# A minibinder on the strands and helices of a carbonic anhydrase

The surface covered in this study belongs to a carbonic anhydrase from Actinomycetes. It combines a stretch of β-sheet, a short loop that joins neighbouring strands, and helical segments near the start of the chain. Hydrophobic side chains occupy the middle, with charged groups around the rim.

Target sequence: MDARLDPLPALGLALGDAHVVRNAGGRASEDAIRSLIVSTHLLGTREVVVIHHTGCGLEGVTDEELRTRVREATGADTSGLAFLPFEDLEGSVREDVRRIRESPFLPPDVVVSGFVQDVRTGSLRRV

Starting binder, a helical protein of 85 residues: MDEERFRELFDGILNAESEAEALRYAEQLVALLDENGKFETGEPIFNELAFNVTYYANFFPRSSRNPAFRARLREIFEEALAAAR

This is the structural model for those sequences.
């Protein structure tokens, strides 16, 4: 996670009670879904904001390409691991928003918004 | 940097009457900072301003009804203005 980005976004949303998804690579992982289950069902959260940043290390890298790099560098096989790569940043935001909206584990009235944050300027744009 | 234009764009964000209007002003304010090299100075206040004005605009009108957020945004703007001098 880029430290330049971390605490600033939460202050605006803290005034609105939204749950912000930020994780390694900005993807909606199984851990993110588990956190959202707790947040929505136990804490009553009904708004989720997905933010991906420019310059994310997973942008433009396929699972196969990354597996090859790990095997070449270490000899290890990563076939049991999921990396959730993407070919374009906006597409990755849309896919994560879709995964959250379609999750059978979350309340159907949850509102999900997706954004790209430009790591150079800090600005957000909606996807 | 043109300080008068900078204030005009910022005031435009806070006085906007629609999301589209707030976004237009926010985008122009970010562009003004960029054109004047403010994201290249190492001063985090410009990044903080850019994030907060675009966040404000993207969550309009809820953001405009939050006096604490509006006040914080003004503080960030004044700090950015001082840093730009």
């Amino acid at each position: 996670m880029d430290a330049r980005l971390d605490p600033l976004p939460a202050l605006g949303l803290a005034l609105g009670d939204a749950h912000v998804v930020r994780n390694a690579g900005g993807r909606a992982s199984e851990d993110a879904i588990r956190s959202l289950i707790v947040s929505t069902h136990l804490l009553g959260t009904r708004e989720v904001v997905v933010i991906h940043h420019t310059g994310c290390g997973l942008e433009g890298v396929t699972d196969e390409e990354l597996r090859t790099r790990v095997r070449e560098a270490t000899g290890a096989d990563t076939s049991g691991l999921a990396f959730l790569p993407f070919e374009d940043l906006e597409g990755s935001v849309r896919e994560d928003v879709r995964r959250i909206r379609e999750s059978p584990f979350l309340p159907p009235d949850v509102v999900v918004s997706g954004f790209v944050q430009d790591v150079r300027t800090g600005s957000l744009r909606r996807v | 940097m043109d300080e008068e234009r900078f204030r005009e764009l910022f005031d435009g964000i806070l006085n906007a009457e629609s999301e589209a209007e707030a976004l237009r002003y926010a985008e122009q304010l970010v562009a003004l900072l960029d054109e004047n090299g403010k994201f290249e100075t190492g001063e985090p206040i410009f990044n903080e301003l850019a994030f907060n004005v675009t966040y404000y605009a993207n969550f309009f009108p809820r953001s405009s009804r939050n006096p604490a957020f509006r006040a914080r945004l003004r503080e960030i703007f004044e700090e950015a203005l001082a840093a730009a001098r």

All structures and binding outcomes here come from computer prediction, and none has been measured experimentally.

The starting binder lays its third helix along the target's strands, with Phe51, Thr54, Tyr55, Asn58 and Phe59 facing the site. At one end, the binder's Asp34 and Glu40 form salt bridges with the target's Arg120. At the other, the binder's Arg62 pairs with the target's Glu47. Each step makes substitutions in the parent, meaning the best design so far, and is judged against it.

## Step 1: F51Y

The binder's Phe51, in the third helix, rests against the target's Leu8, Gln117 and Leu124. Adding a hydroxyl to its ring is predicted to be harmless, though it brings no gain, and the parent stays. Tyr51 keeps Gln117 and Leu124 but leaves Leu8, while the binder's Phe69 picks up the target's Leu13. The shared aromatic ring probably preserves most of the packing.

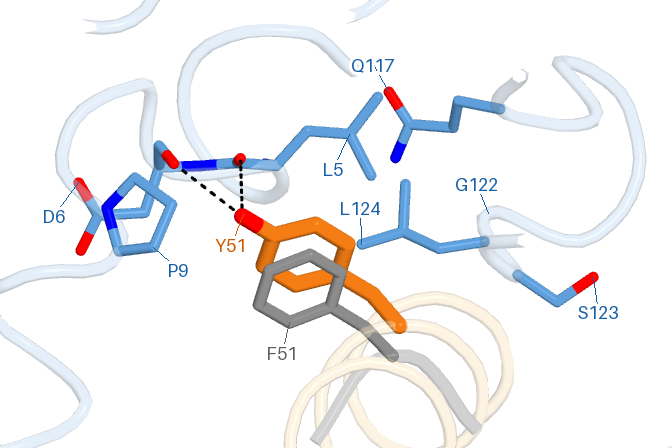
F51Y beside the target's Gln117 and Leu124, with the old side chain in gray, the new one in orange and target residues in blue. Each close-up shows one of several predicted models, with close polar atoms joined by dashes; only those that persist from model to model count as bonds in the text.

## Step 2: R65K

Arg65, in the binder's fourth helix, has no lasting contact with the target. Lysine here is predicted to be harmless and is not carried forward. It finds no partner either, so one positive charge replaces another away from the interface.

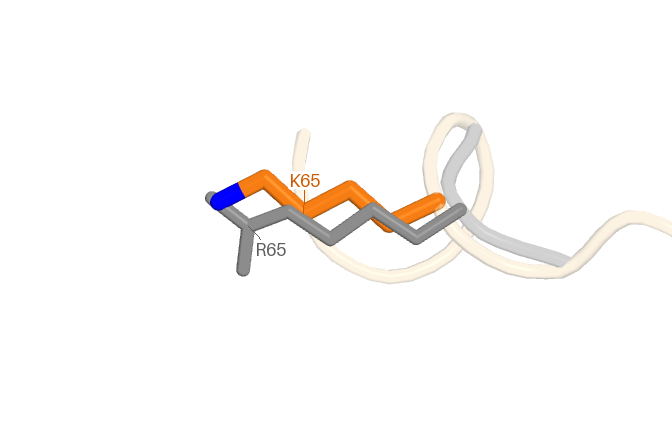
R65K, with no target residue near enough to be drawn.

## Step 3: F46K + F51L

Both substitutions remove aromatic rings from the binder's third helix. Phe46 only grazes the target's Thr121, whereas Phe51 lies on Leu8, Gln117 and Leu124. Together they are predicted to be very harmful, and the parent is retained.

The variant cannot be placed reliably on the target, so there are no new contacts to interpret. Lysine might disturb the binder's own packing, or leucine might fill this interface too poorly. The pair does not separate these possibilities.

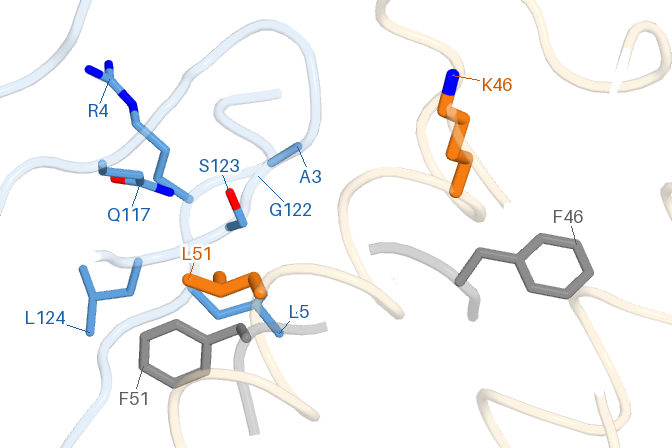
F46K + F51L, shown with target residues including Leu5, Gln117 and Leu124.

## Step 4: N47T

From the third helix, the binder's Asn47 hydrogen-bonds to the backbone of the target's Arg120 and Thr121 and also leans on Thr121. The change to threonine is predicted to be harmless, leaving the parent in place. Thr47 still touches Thr121, but the hydrogen bonds disappear. They may be worth little overall, since polar groups near an interface's edge can bond to water instead.

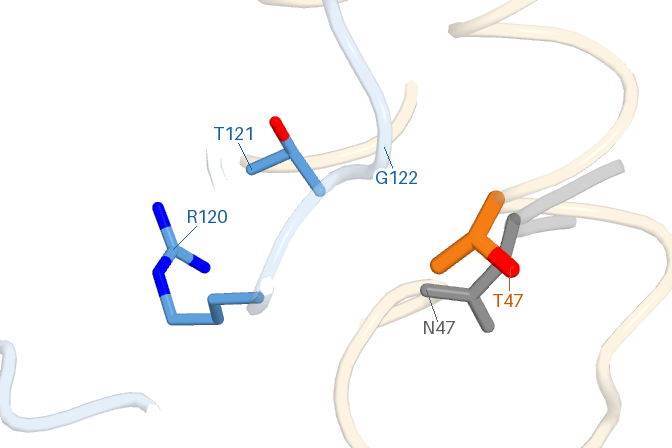
N47T next to the target's Arg120, Thr121 and Gly122.

## Step 5: F59L

The binder's Phe59, late in the third helix, covers the target's Val49 and Phe115. Leucine is predicted to be harmless here, without earning a place in the parent. It only brushes the target's Leu15, Phe115 and Arg126, but the binder's Tyr55 now meets Phe115. That neighbouring ring may make up for the looser fit.

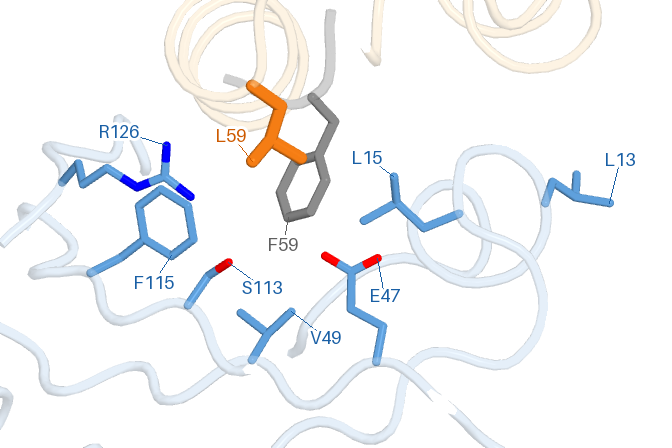
F59L facing the target's Leu15, Val49, Phe115 and Arg126.

## Step 6: E48D

Glu48 belongs to the binder's third helix but makes no steady contact across the interface. Shortening it to aspartate is predicted to be harmless, and the parent is unchanged. Asp48 keeps the negative charge and likewise engages nothing on the target, which probably explains the indifference.

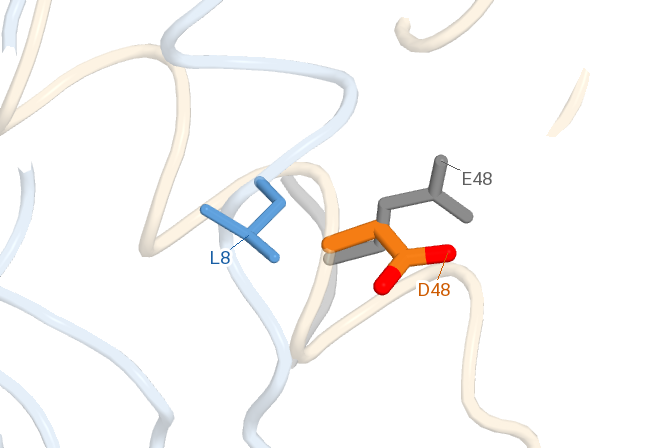
E48D with the target's Leu8.

## Step 7: V30S + E40Q

Val30, in the binder's second helix, lightly touches the target's Ser123, and Glu40, in a binder loop, forms a salt bridge with the target's Arg120. The pair is predicted to be harmless, and neither substitution is kept.

Ser30 hydrogen-bonds to Ser123, while the uncharged Gln40 loses steady contact. The new bond may offset the lost salt bridge, or both may matter little, particularly as the binder's Asp34 still pairs with Arg120.

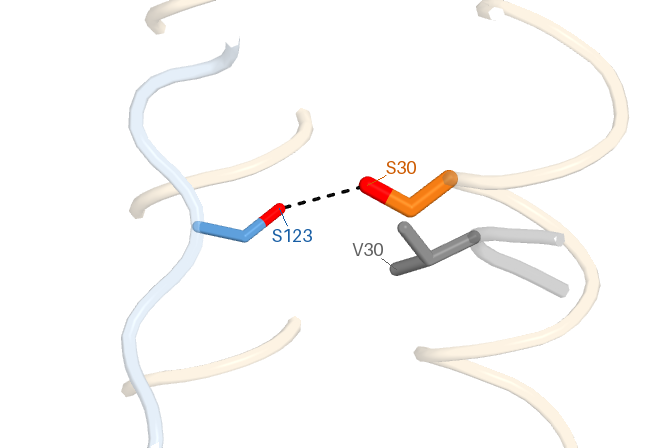
V30S beside the target's Ser123.

## Step 8: V30L + F39A

The binder's Val30, at the fringe of the target's Ser123, grows larger, while Phe39, a loop residue lying against the target's Thr121, loses its ring. This combination is predicted to be harmful and is dropped.

Leu30 does settle against Ser123, and the binder's Arg62 gains the target's Leu15. However, Ala39 hardly reaches the target's Arg120 and Thr121. The binder also loses the salt bridge from Asp34 to Arg120 and the hydrogen bond from Asn47 to the Thr121 backbone. The hold on this target loop seems to loosen, whether from the missing ring, the bulkier leucine or both.

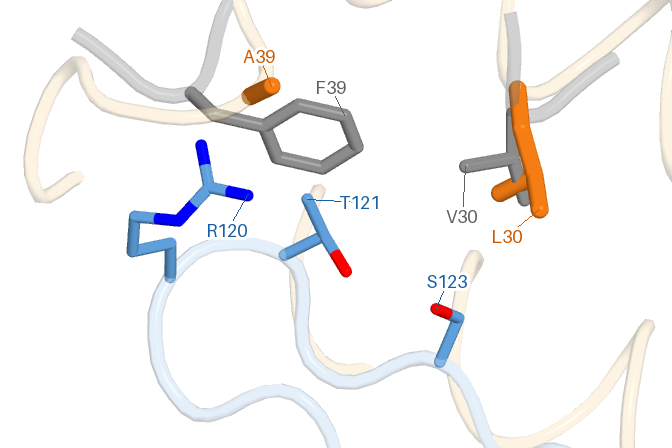
V30L + F39A around the target's Arg120, Thr121 and Ser123.

## Step 9: Y55L

Tyr55, in the middle of the binder's third helix, rests on the target's Leu124. Replacing it with leucine is predicted to be helpful, and this variant becomes the parent.

The binder shifts on the target. Leu55 keeps Leu124 and adds Pro7 and Leu11 from the target's helical region, while the binder's Phe51 gains the target's Leu5, Asp6 and Pro7. A compact, branched side chain probably fits among these aliphatic groups better than a long ring with a polar tip. Here the smaller residue makes the broader contact, apparently because the whole binder can seat itself differently.

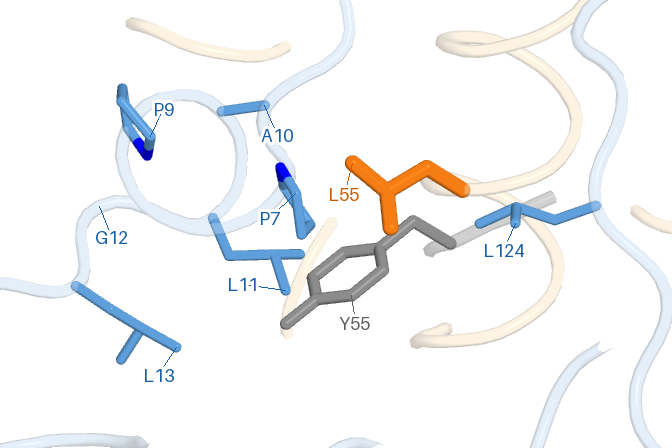
Y55L among the target's Pro7, Ala10, Leu11 and Leu124.

## Step 10: T54R

The binder's Thr54, also in the third helix, lies against the target's Ser123 and Leu124 and hydrogen-bonds to the Leu124 backbone. Arginine in its place is predicted to be very harmful, so the Y55L parent stands.

No dependable binding arrangement emerges. Threonine offers a hydroxyl on a short side chain, well suited to a close approach to a strand. Arginine probably cannot fit that space or reproduce the bond.

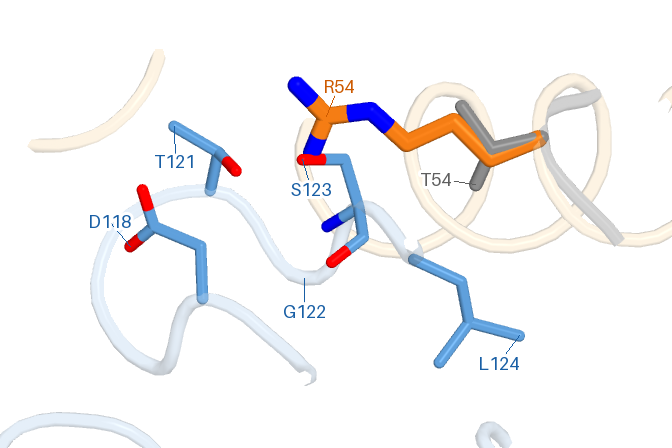
T54R laid onto the parent's pose, near the target's Gly122, Ser123 and Leu124.

## Step 11: F51L + E79N

In the current parent, the binder's Phe51 touches the target's Leu5, Asp6, Pro7, Gln117 and Leu124. Glu79, in the binder's fifth helix, just skims the target's Arg4. Substituting both is predicted to be harmless, and the parent continues.

Leu51 holds Leu5, Pro7 and Leu124, while Asn79 has no stable partner. The binder's Leu55 gains the target's Ala10, and its Phe69 and Arg72 reach the target's Leu13. Contact appears to be redistributed with no net benefit.

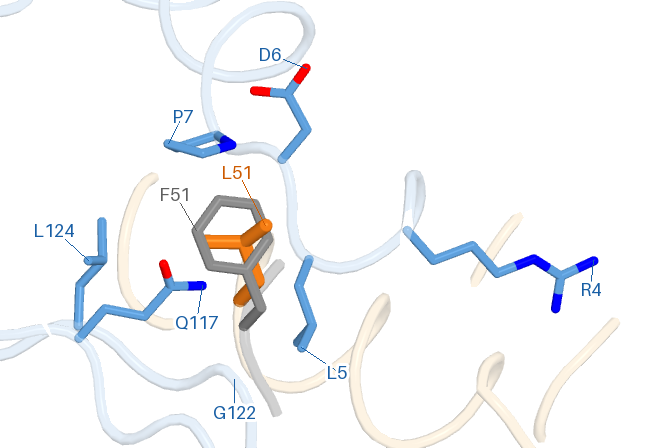
F51L near the target's Leu5, Pro7, Gln117 and Leu124.

## Step 12: F51L

The binder's Phe51, spanning the target's Leu5 to Pro7 as well as Gln117 and Leu124, now changes alone. Leucine is predicted to be harmless, but is not adopted.

The same contacts form as in step 11, including those to the target's Ala10 and Leu13, so they do not depend on E79N. This parent evidently needs no ring at position 51. That casts suspicion on F46K in step 3, although that earlier variant still carried Tyr55 and is not directly comparable.

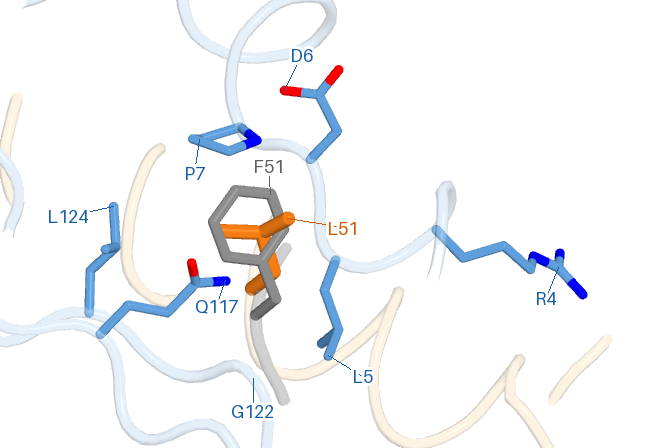
F51L as a single substitution, with the target's Leu5, Asp6, Pro7 and Leu124.

## Step 13: A50S + F59Y

Each substitution adds a hydroxyl to the binder's third helix. Ala50 sits against the target's Ser123, and Phe59 now touches the target's Leu11 and Phe115. The prediction is that the pair is harmless, and it is not carried forward.

Ser50 hydrogen-bonds to the backbone of the target's Thr121, and Tyr59 trades Leu11 for Leu15 while keeping Phe115. The binder's Leu55 gains the target's Ala10 and Ala14. Its Phe51 also gains Ala10 but leaves Leu5 and Asp6, and its Phe69 loses Ala10. These exchanges may roughly cancel.

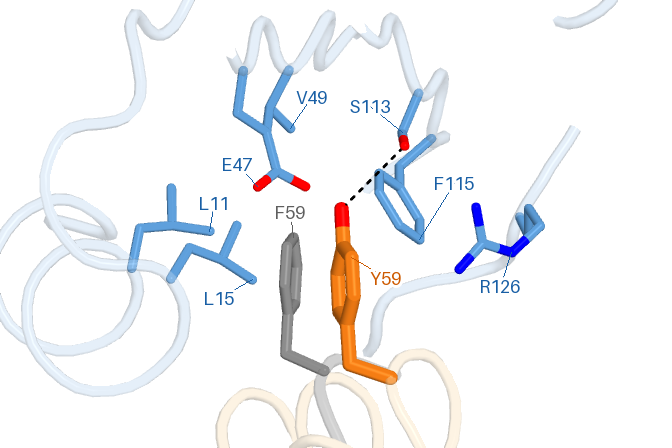
F59Y with the target's Leu11, Leu15 and Phe115.

## Step 14: F39L + A50Q

The binder's Phe39 and Ala50 contact the target's Thr121 and Ser123, respectively. Changing them to leucine and glutamine is predicted to be very harmful, and the parent remains Y55L.

The modelling yields no trustworthy complex. Position 50 accepted serine in step 13, but glutamine may be too long for the gap. Losing the Phe39 ring, as in step 8, could also contribute, and neither substitution is tested alone.

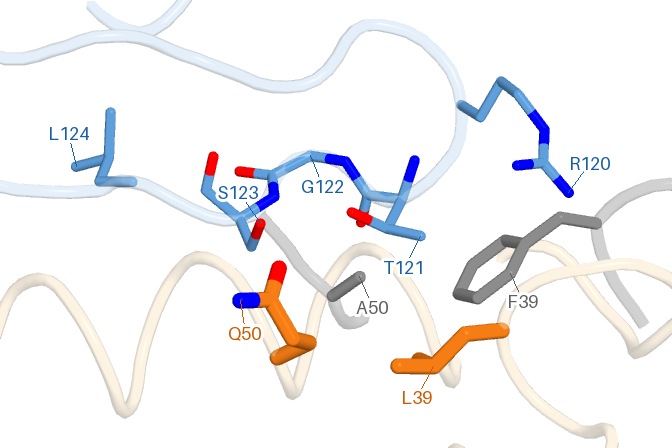
F39L + A50Q near the target's Arg120, Thr121 and Ser123.

## Step 15: F51L + F59Y

These substitutions flank the binder's Leu55. Phe51 touches the target's Leu5 to Pro7, Gln117 and Leu124, while Phe59 touches Leu11 and Phe115. In combination they are predicted to be helpful, and both enter the new parent.

Leu51 rests on the target's Pro7 and Leu124, and Tyr59 on Leu15 and Phe115. The binder's Leu55 gains the target's Ala10, which Phe69 gives up, and the binder's Phe69 and Arg72 meet the target's Leu13.

Neither F51L alone nor F59Y alongside A50S brought a predicted gain. The substitutions may therefore cooperate, with the smaller residue at 51 allowing a fit that suits tyrosine at 59. F59Y is never tried alone, so its share is uncertain.

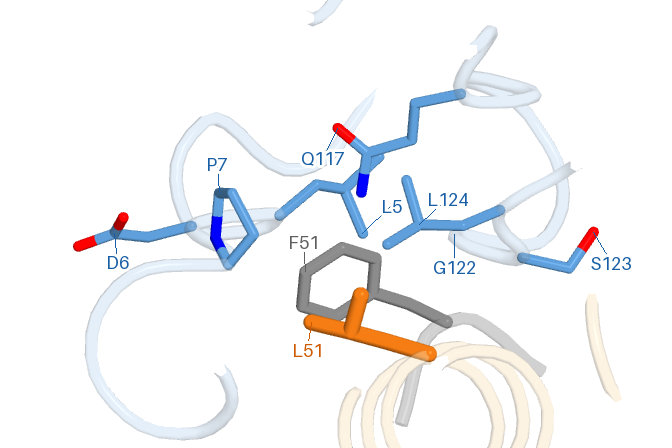
F51L, one substitution of the pair, beside the target's Pro7 and Leu124.

## Step 16: Y59T + N66F

The binder's Tyr59 covers the target's Leu15 and Phe115, and Asn66, in a binder loop, hydrogen-bonds to the backbone of the target's Leu13. Replacing both is predicted to be very harmful, and the variant is set aside.

Thr59 keeps Leu15 but no longer reaches Phe115. Phe66 lies against the target's Ala14 and Leu15, without the hydrogen bond. The binder's Glu48 gains a salt bridge to the target's Arg4, and its Leu51 meets the target's Leu5, yet these do not compensate. Uncovering Phe115 and losing the backbone bond are both plausible causes.

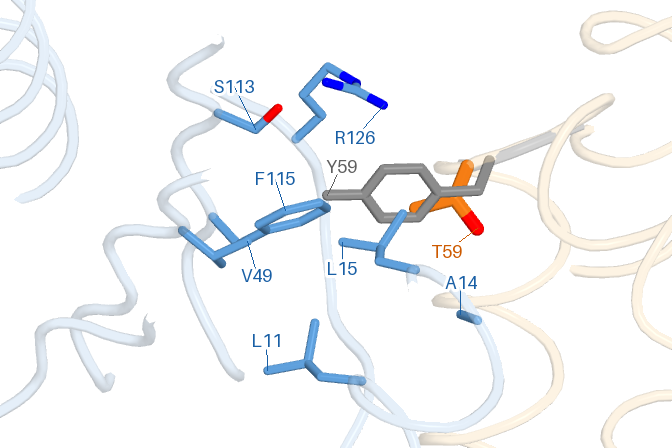
Y59T facing the target's Leu15, Val49 and Phe115.

## Step 17: Y59F + A68E

The binder's Tyr59, on the target's Leu15 and Phe115, loses its hydroxyl, while Ala68, in the fifth helix and marginally in contact with the target's Leu13, gains a charge. The result is predicted to be harmful, so the parent is kept.

Phe59 touches the target's Leu11, Leu15 and Phe115, Glu68 presses against Leu13, and the binder's Leu51 adds the target's Leu5. These added contacts do not explain the decline. A carboxylate beside leucine may be costly to strip of water, or tyrosine may suit this arrangement better.

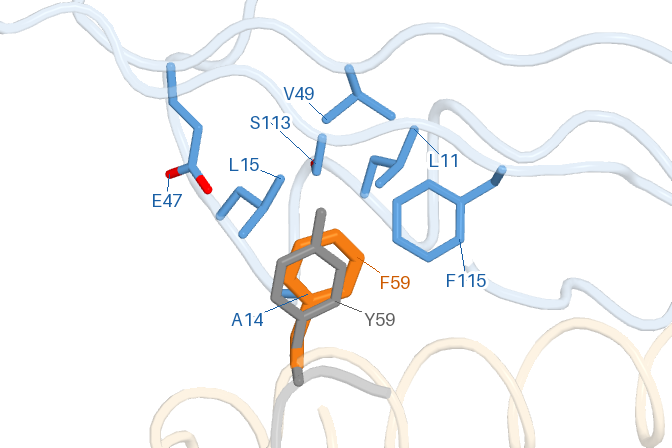
Y59F among the target's Leu11, Leu15 and Phe115.

## The resulting design

The best design is the parent from step 15, carrying F51L + Y55L + F59Y. It is predicted to bind far better than the starting design, and its interface is modelled with confidence.

Final binder sequence: MDEERFRELFDGILNAESEAEALRYAEQLVALLDENGKFETGEPIFNELALNVTLYANYFPRSSRNPAFRARLREIFEEALAAAR

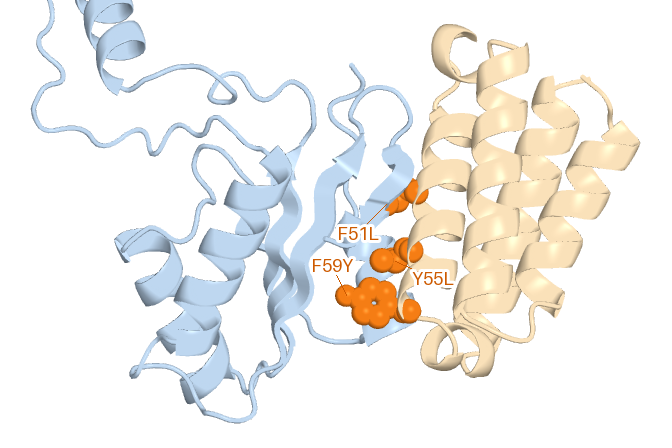
The whole final complex, with the target in pale blue, the binder in pale orange and the side chains that differ from the start as orange spheres.

## What this target wants from a binder

The predictions favor a hydrophobic helix face that bridges the target's strands and its helical region. Leucine at binder position 55, touching the target's Ala10, Leu11 and Leu124, is the clearest single gain. It works best with leucine at 51, against the target's Pro7 and Leu124, and tyrosine at 59, against Leu15 and Phe115. The binder's Phe69 and Arg72 extend this cover to the target's Leu13.

Close to the target's Ser123 and Leu124, the predictions favor short side chains: threonine at binder position 54 for its backbone hydrogen bond, and alanine or serine at 50. Around the rim, the best design keeps the binder's Phe39 on the target's Thr121 and its Asn66 bonded to the Leu13 backbone. Its Asn58 bonds to the target's Arg126, and salt bridges reach the target's Arg120 and Glu47. The binder's Glu40 and Asn47 appear replaceable, at least in the starting design, as do Glu48 and Arg65 by residues of like charge.

The firmest warning is against arginine at binder position 54. Paired substitutions also suggest caution about removing the ring at 39, placing a long side chain at 50, introducing charge at 46 or 68, and shrinking 59 to threonine while replacing Asn66. On this surface, the predictions favor side chains that fit closely together over those that merely add contacts.